User: What surface does this antibody Fv cover on its target, a DUF35 domain-containing protein from Candidatus Thorarchaeota?

Target: MPGQTITSSKCNRCKRVIVPPRETCPYCGKSAGLMETLELPPRGVIQSHTTLRMPPEGFKAPLSMALVELEQGALILCLGSEQSSLPINIGDTVDIELDSQERFCFRVVS

Starting Fv: VH: EVKLVESGPELKKPGETVKISCKASGFTSTYNDMNWVKQAPGKGLKWMGWIDVGTGEPTYADDFKGRFAFSLETSASTAYLQINNLKNEDTATYFCARSKGGNLILEYWGQGTTLTVSS VL: DIVMTQAPATLSVTPGDRVSLSCRASQSDALFLYWYQQKSHESPRLLLKYASTLMSGIPSRFSGSGSGSDFTLTINSVEPEDVGMYYCQNDFGLPFTFGGGTKLEIK

The predicted pose of the binder on its target:
């Protein structure tokens, strides 16, 4: 169902926003920073992408993958949506959904 | 148009105080961090810390805890770097640089303010 | 603190050369790397984010690669305007650290 927010954690020390949410900041290590829960819009901008012609077992070839930057700088790795036929370019705006295995998938918005 | 404009060059003596300004314009609310970066003559870049322009809360790198203070003007268009009890080693160019909240990418830079501290 | 080591310190080239600048982080779990160009008497300019994502307005002759602790900035065909300092930055927690820089100059 499109439109669900993406739950994240924000570190109150380094201000990094992390998906999936974490109880401790992986960047600050043993620091005493608190992690604040934050809901992000399920939309982002493609930062890089690749197509795997020989993907790992459990995926159909070819497999498109993209690094997507969400609101407040959070980064997620997403699979290409099988429903999209649009070209994939750096700077494209995408919608984010979960597949049946709870993995992030992107679809280019045009 | 997104722009950072710093105050002009400063010539100071040891023991004095300097206050460098950085006026910001054109930024959206997602650019919540004003960073300060030091570059001593002939040297590389050193991150000094940031101030959150929304909350006014500063964060200092360890080497810059003490004589250095970040502040904002009430209108929130201008950030300040104040250096107290100046030392010769403070001679450097000081850049302001703006980043989004939640990321650490210095996308926009001021032109730099040159500070010379000599007796 | 993460130490960013850049090599070589100086790179003297002829226009048209393909050049590679190295950046190594002291910890193998550094996740994010950015490249800046600083021309003489100018402020730094962000070239690449996330190791390989070219910023808008940066010529396509610039590219980045690498992951983990080892990263490379490549200029496919150097032009005279590329003269300057190149800094890598890793933002794995606080404090943010820069490499010592690589000076690119024309022979």

Model: It covers strands and loops bearing a basic stretch of Arg13, Cys14, Lys15 and Arg16, the ring of Tyr27, and a patch formed by Gln47, Leu67, Glu69 and Leu75. Binder residues are marked HC or LC for heavy or light chain and numbered sequentially along each; unmarked residues belong to the target. All structures and effects on binding here are computed predictions, not measurements.

User: What does LC D91E do as a first step?

Model: It is expected to enhance affinity, giving the best design so far. Like the aspartate, this CDR-L3 glutamate makes a salt bridge and a backbone hydrogen bond with Arg16. Elsewhere, HC Tyr31 gains contact with Gln72, HC Asn103 with Glu69 and HC Leu104 with Lys15, so the longer side chain may let the Fv settle more closely.

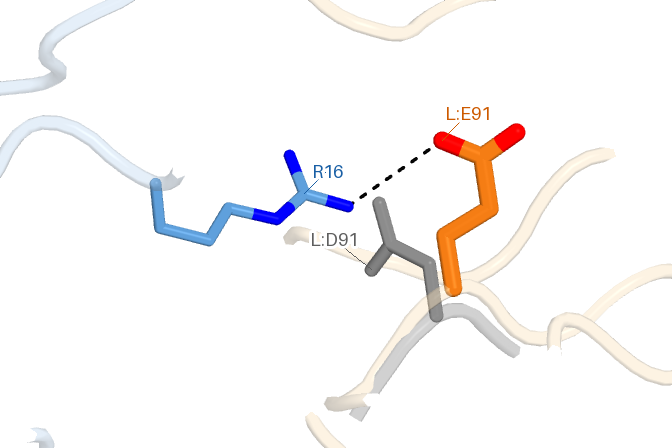
LC D91E beside Arg16, with the old side chain gray, the new one orange and target residues blue. The close-ups each come from a single predicted structure, whose polar contacts are dashed; the description keeps to bonds found in a majority of the models.

User: Building on that, what about LC L94R?

Model: Affinity is expected to drop sharply. The CDR-L3 leucine rests against Arg13 and Cys14, whereas the arginine variant has no reliable predicted binding arrangement. A positive charge beside Arg13 is a plausible cause.

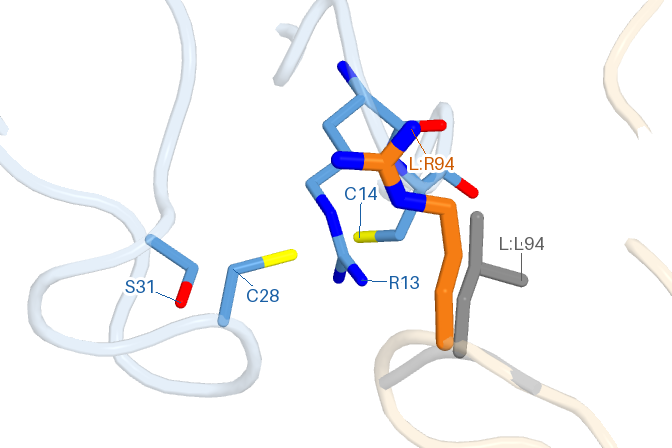
LC L94R overlaid on the earlier pose, near Arg13, Cys14, Cys28 and Ser31.

User: And HC D33T, D52G and G102R with LC L94I?

Model: Together they are expected to reduce affinity greatly, and the complex cannot be modelled with confidence. Both aspartates had paired with Lys15, HC Gly102 had grazed Gln72 and Gly73, and LC Leu94 had covered Arg13 and Cys14. Lost charge pairing or crowding could be responsible, but no mutation is isolated.

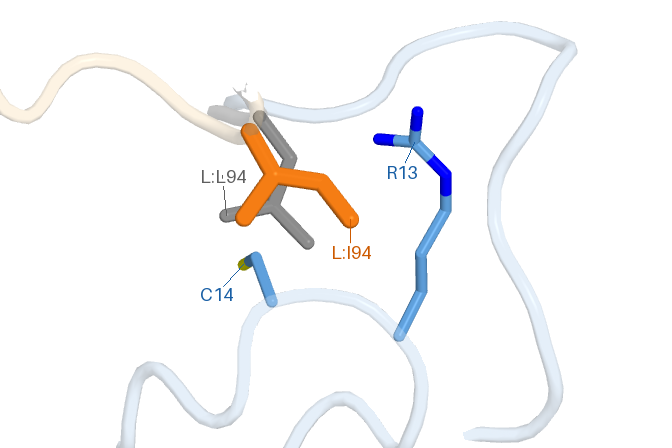
LC L94I overlaid on the earlier pose, with Arg13 and Cys14.

User: What about HC Y31F and G102Y plus LC Y34F and T53S?

Model: This set is also expected to reduce affinity steeply, leaving the placement uncertain. Beforehand, HC Tyr31 lies against Gln72, LC Tyr34 brushes Arg16, and LC Thr53 hydrogen-bonds to the Gln47 backbone. Three mutations merely trim a hydroxyl or methyl, so the ring replacing HC Gly102 is a suspect, though unproven.

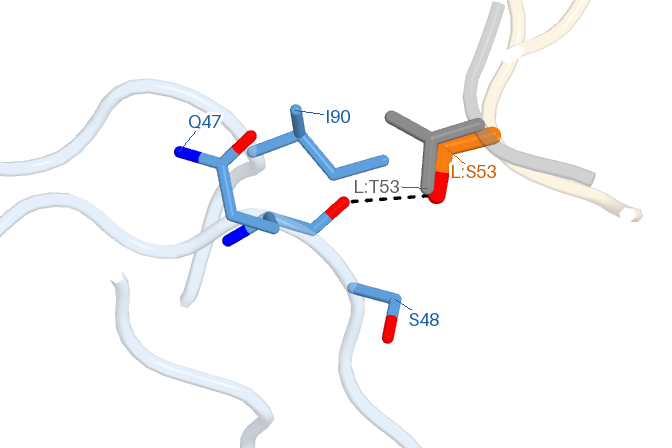
LC T53S with Gln47, Ser48 and Ile90.

User: How does HC D33V fare alone?

Model: It is expected to enhance affinity and joins LC D91E in the best design so far. The CDR-H1 valine gives up a salt bridge and only skims Lys15, while HC Glu57 takes up pairing with that lysine. LC Leu31, Tyr50 and Thr53 lose contacts with Leu75, Glu69 and Gln47, respectively, so the contacts do not readily explain the gain.

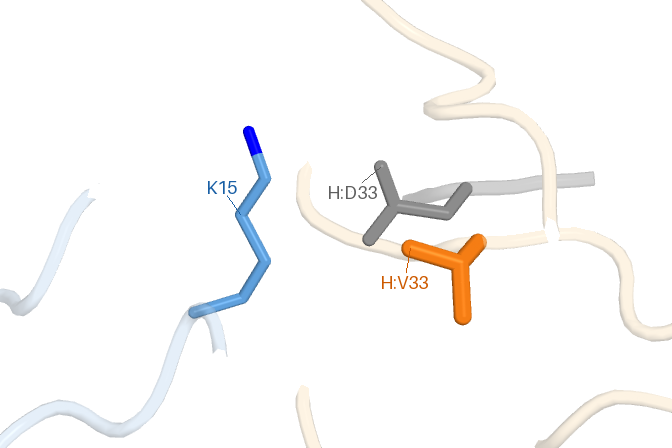
HC D33V next to Lys15.

User: What happens with LC E91W?

Model: The mutation is expected to reduce affinity. Tryptophan keeps the backbone hydrogen bond to Arg16 but trades the salt bridge for packing. Despite new contacts elsewhere, HC Leu104 leaves Arg16, HC Glu57 leaves Lys15 and LC Tyr50 leaves Leu67, suggesting that the bulky ring unsettles its surroundings.

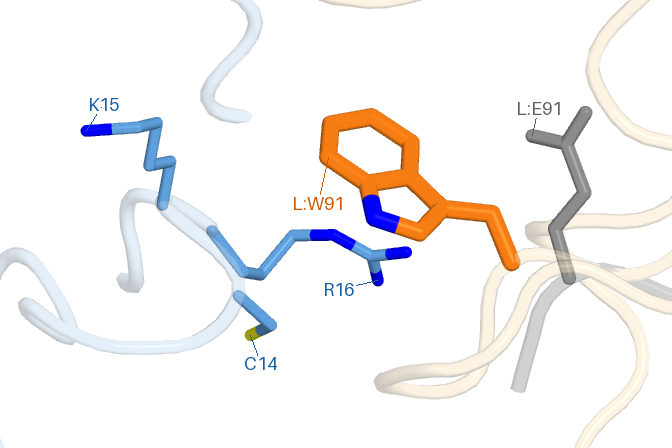
LC E91W with Cys14, Lys15 and Arg16.

User: And LC F92R?

Model: Affinity is expected to stay about level, so the phenylalanine remains. Both side chains lie against Tyr27. Arginine's long chain and flat guanidinium group can apparently cover that ring much as phenylalanine does.

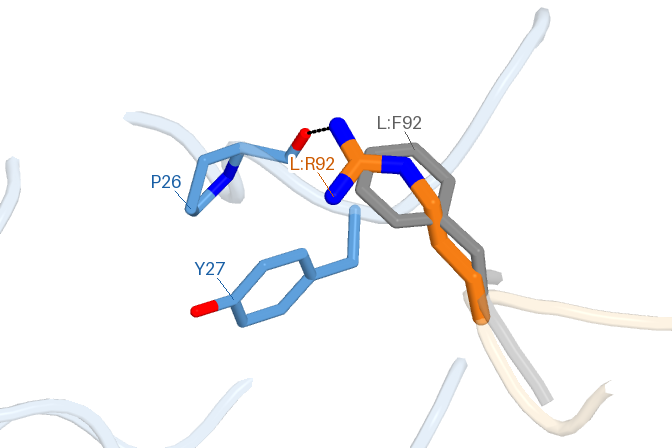
LC F92R beside Pro26 and Tyr27.

User: What does HC G102L do?

Model: It is expected to reduce affinity severely. The CDR-H3 glycine sits lightly by Glu69, Gln72 and Gly73, while leucine presses on Glu71 and Gln72. Some LC contacts return, but HC Glu57 loses Lys15. Both earlier sets with a large residue here also fared badly, so the loop may have little room or need glycine's flexibility.

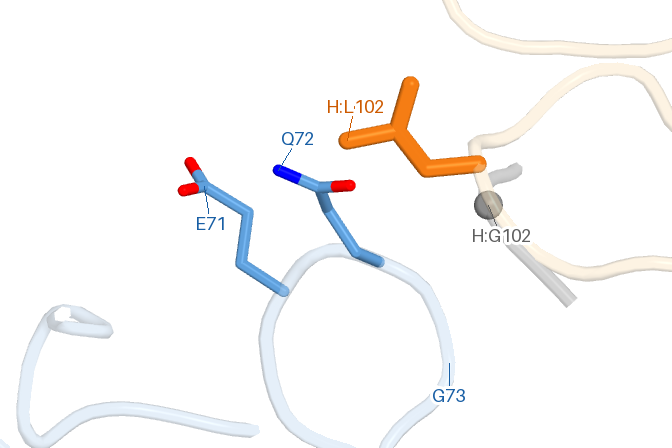
HC G102L with Glu71, Gln72 and Gly73.

User: How about HC Y31T?

Model: Little change in affinity is expected, and it is not kept. Threonine hardly reaches Gln72, which the tyrosine packs against, while LC contacts with Leu75, Glu69 and Gln47 return. Either these effects cancel or this CDR-H1 ring contributes little.

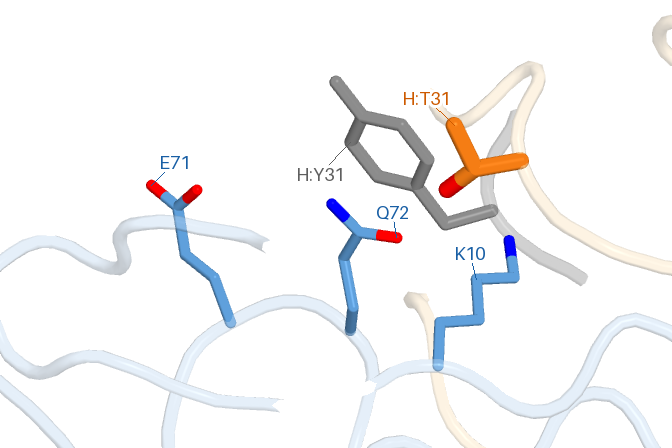
HC Y31T near Lys10, Glu71 and Gln72.

User: Suppose HC Y31K, G101N and N103R come with LC D29V?

Model: That combination is expected to reduce affinity. HC Lys31 still meets Gln72, HC Asn101 adds a backbone-to-backbone hydrogen bond with it, and HC Arg103 turns a hydrogen bond with Glu69 into a salt bridge. LC position 29 has no stable contact either way. However, LC Glu91 and HC Glu57 lose their salt bridges to Arg16 and Lys15, which may outweigh the gains.

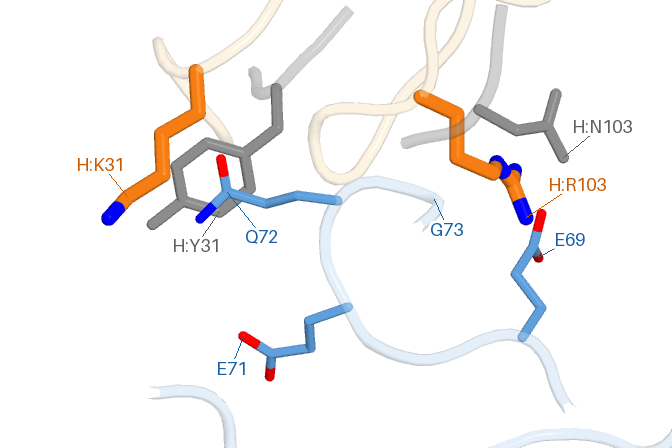
HC N103R and Y31K with Glu69, Glu71, Gln72 and Gly73.

User: What about HC G101N with LC E91G, F92R and F96W?

Model: These are expected to enhance affinity, and all four enter the best design so far. HC Asn101 hydrogen-bonds to Glu69, where glycine had no lasting contact. LC Gly91 gives up the Arg16 salt bridge but keeps the backbone bond, LC Arg92 stays on Tyr27 and bonds to the Pro26 backbone, and LC Trp96 only brushes Arg16, as phenylalanine did.

LC Tyr50 and Thr53 also regain their bonds to Glu69 and Gln47, while HC Glu57 releases Lys15. The added hydrogen bonds may explain the gain, but the credit is shared, and LC F92R alone was neutral.

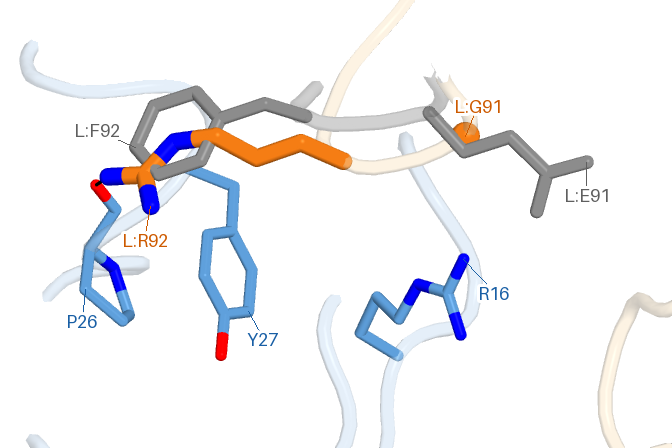
LC F92R and E91G with Arg16, Pro26 and Tyr27.

User: From that design, what does LC Y50H do?

Model: It is expected to leave affinity roughly unchanged, so tyrosine stays. In CDR-L2, histidine loses the hydrogen bond to Glu69 but still covers Gln47 and Leu75 and adds Leu67. LC Leu94 also gains a backbone bond to Arg13. A smaller ring seems sufficient here.

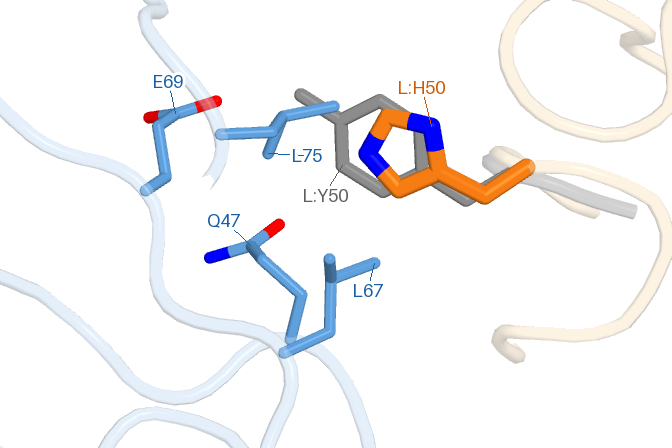
LC Y50H among Gln47, Leu67, Glu69 and Leu75.

User: And LC Y50S?

Model: Serine is expected to reduce affinity. It keeps none of tyrosine's contacts with Gln47, Leu75 and Glu69, and LC Thr53 loses its hold on Gln47 too. Alongside the histidine result, this suggests that the ring's packing matters more than the hydroxyl.

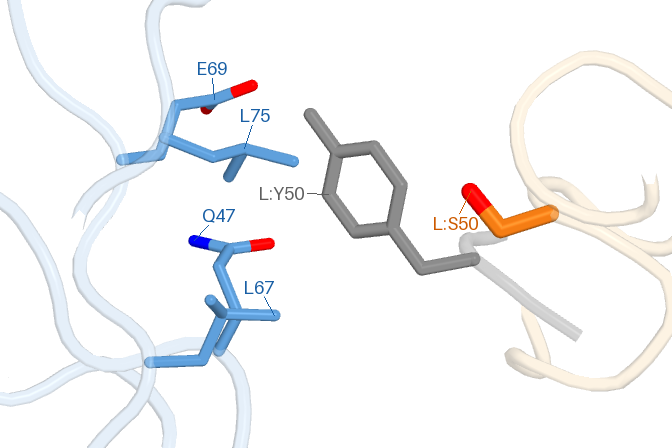
LC Y50S with Gln47, Leu67, Glu69 and Leu75.

User: What comes of LC F32E?

Model: Lower affinity is expected. The CDR-L1 phenylalanine spans Arg16 and Tyr27, whereas glutamate forms a salt bridge with Arg16 and leaves Tyr27. The charge pair probably cannot repay the lost aromatic packing and the cost of stripping water from a carboxylate.

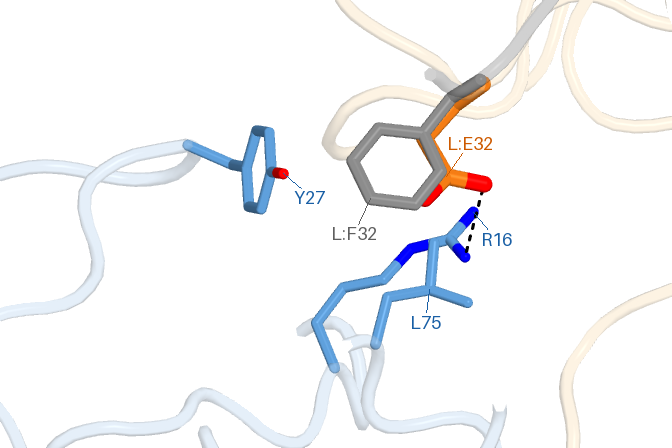
LC F32E with Arg16, Tyr27 and Leu75.

User: How do HC Y31H and LC K49Y, G91Q and L94Y fare together?

Model: A large reduction in affinity is expected. HC His31 stays on Gln72 and LC Gln91 adds a hydrogen bond to Arg16. But LC Tyr49, in the framework, loses lysine's bond to Gln47, LC Thr53 comes off Gln47, and LC Tyr94 retains Arg13 without Cys14. Loosening both ends of the site may be the cause, though the effects cannot be separated.

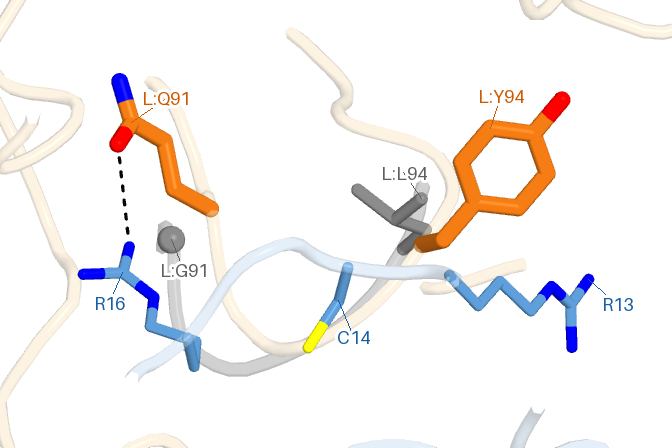
LC L94Y and G91Q with Arg13, Cys14 and Arg16.

User: What about HC Y31R, D52E and G102A with LC L94I?

Model: Affinity is expected to hold about steady, and the set is not adopted. HC Glu52 preserves the Lys15 salt bridge, HC Ala102 nestles against Gln72, and LC Ile94 covers Arg13 and Cys14 as leucine does. HC Arg31 trades Gln72 packing for a position near the like-charged Lys10, and HC Asn103 loses packing on Glu69. The conservative mutations appear tolerable, though gains could mask losses.

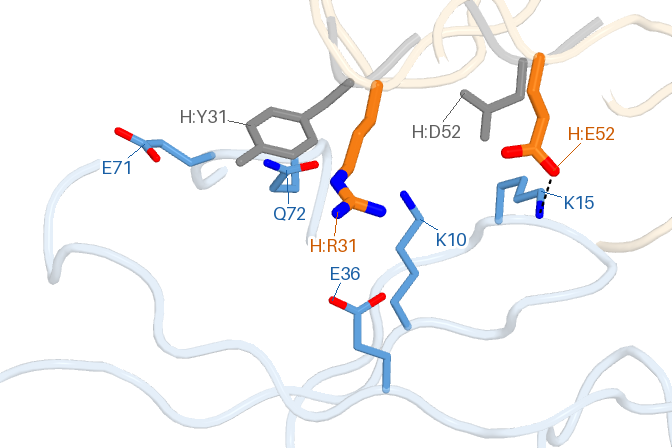
HC Y31R and D52E with Lys10, Lys15, Glu36, Glu71 and Gln72.

User: And HC Y31N?

Model: No appreciable shift in affinity is expected, so tyrosine remains. Asparagine keeps the Gln72 packing and adds hydrogen bonds to Lys10 and Gln72, while LC Arg92 loses its bond to Pro26. These new bonds may simply replace ones made with water.

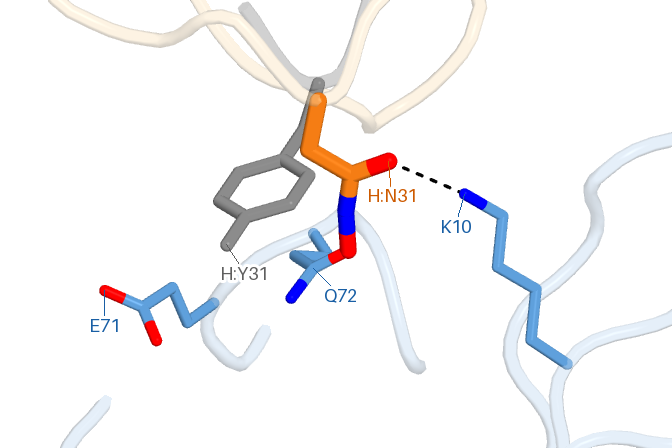
HC Y31N near Lys10, Glu71 and Gln72.

User: What do HC W50D and LC K49H, Y50V and G91W do?

Model: They are expected to reduce affinity drastically, and no dependable pose emerges. The set removes the HC Trp50 ring from Cys14 and Lys15 and replaces LC Lys49 and Tyr50 at Gln47. It also puts tryptophan beside Arg16, where it was unfavorable earlier. Any of these could contribute.

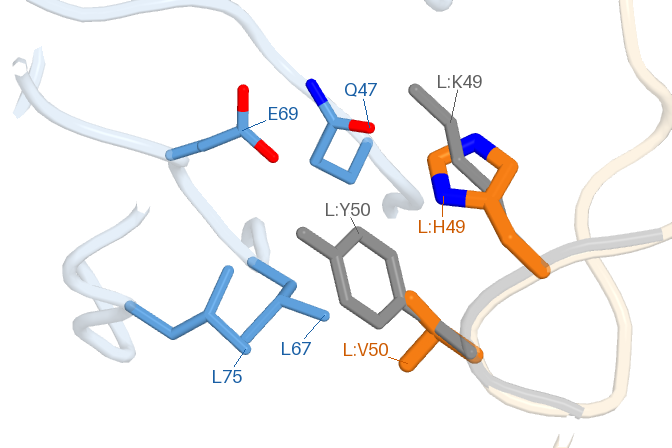
LC Y50V and K49H overlaid on the earlier pose, with Gln47, Leu67, Glu69 and Leu75.

User: Which design is best overall, and what does this target want?

Model: The best carries HC D33V and G101N with LC D91G, F92R and F96W. Its interface is confidently modelled, and its predicted affinity is far above that of the start.

Final Fv: VH: EVKLVESGPELKKPGETVKISCKASGFTSTYNVMNWVKQAPGKGLKWMGWIDVGTGEPTYADDFKGRFAFSLETSASTAYLQINNLKNEDTATYFCARSKNGNLILEYWGQGTTLTVSS VL: DIVMTQAPATLSVTPGDRVSLSCRASQSDALFLYWYQQKSHESPRLLLKYASTLMSGIPSRFSGSGSGSDFTLTINSVEPEDVGMYYCQNGRGLPWTFGGGTKLEIK

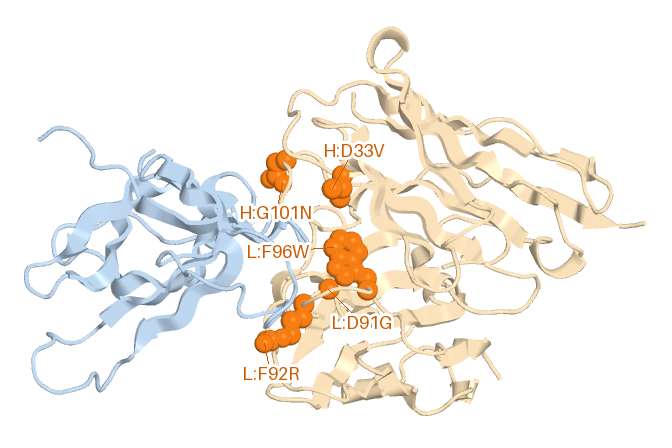
The final complex, with the target pale blue, the binder pale orange and side chains that differ from the start as orange spheres.

The predictions favor rings at LC 32, across Arg16 and Tyr27, and at LC 50, over Gln47 and Leu75. They favor leucine, or perhaps isoleucine, at LC 94 against Arg13 and Cys14, and either phenylalanine or arginine at LC 92 on Tyr27.

The best design also holds Lys15 with HC Trp50, Leu104 and an acid at HC 52, Glu69 with HC Asn101 and Asn103, and Gln47 with LC Lys49 and Thr53, though none is tested alone. LC 91 bonds to Arg16 through its backbone and can do without a charge. HC 33 does better with valine than aspartate, and HC 31 is permissive.

The predictions argue against bulk at HC 102, tryptophan at LC 91, arginine at LC 94, and giving up the ring at LC 32 or LC 50, even when a salt bridge comes in exchange.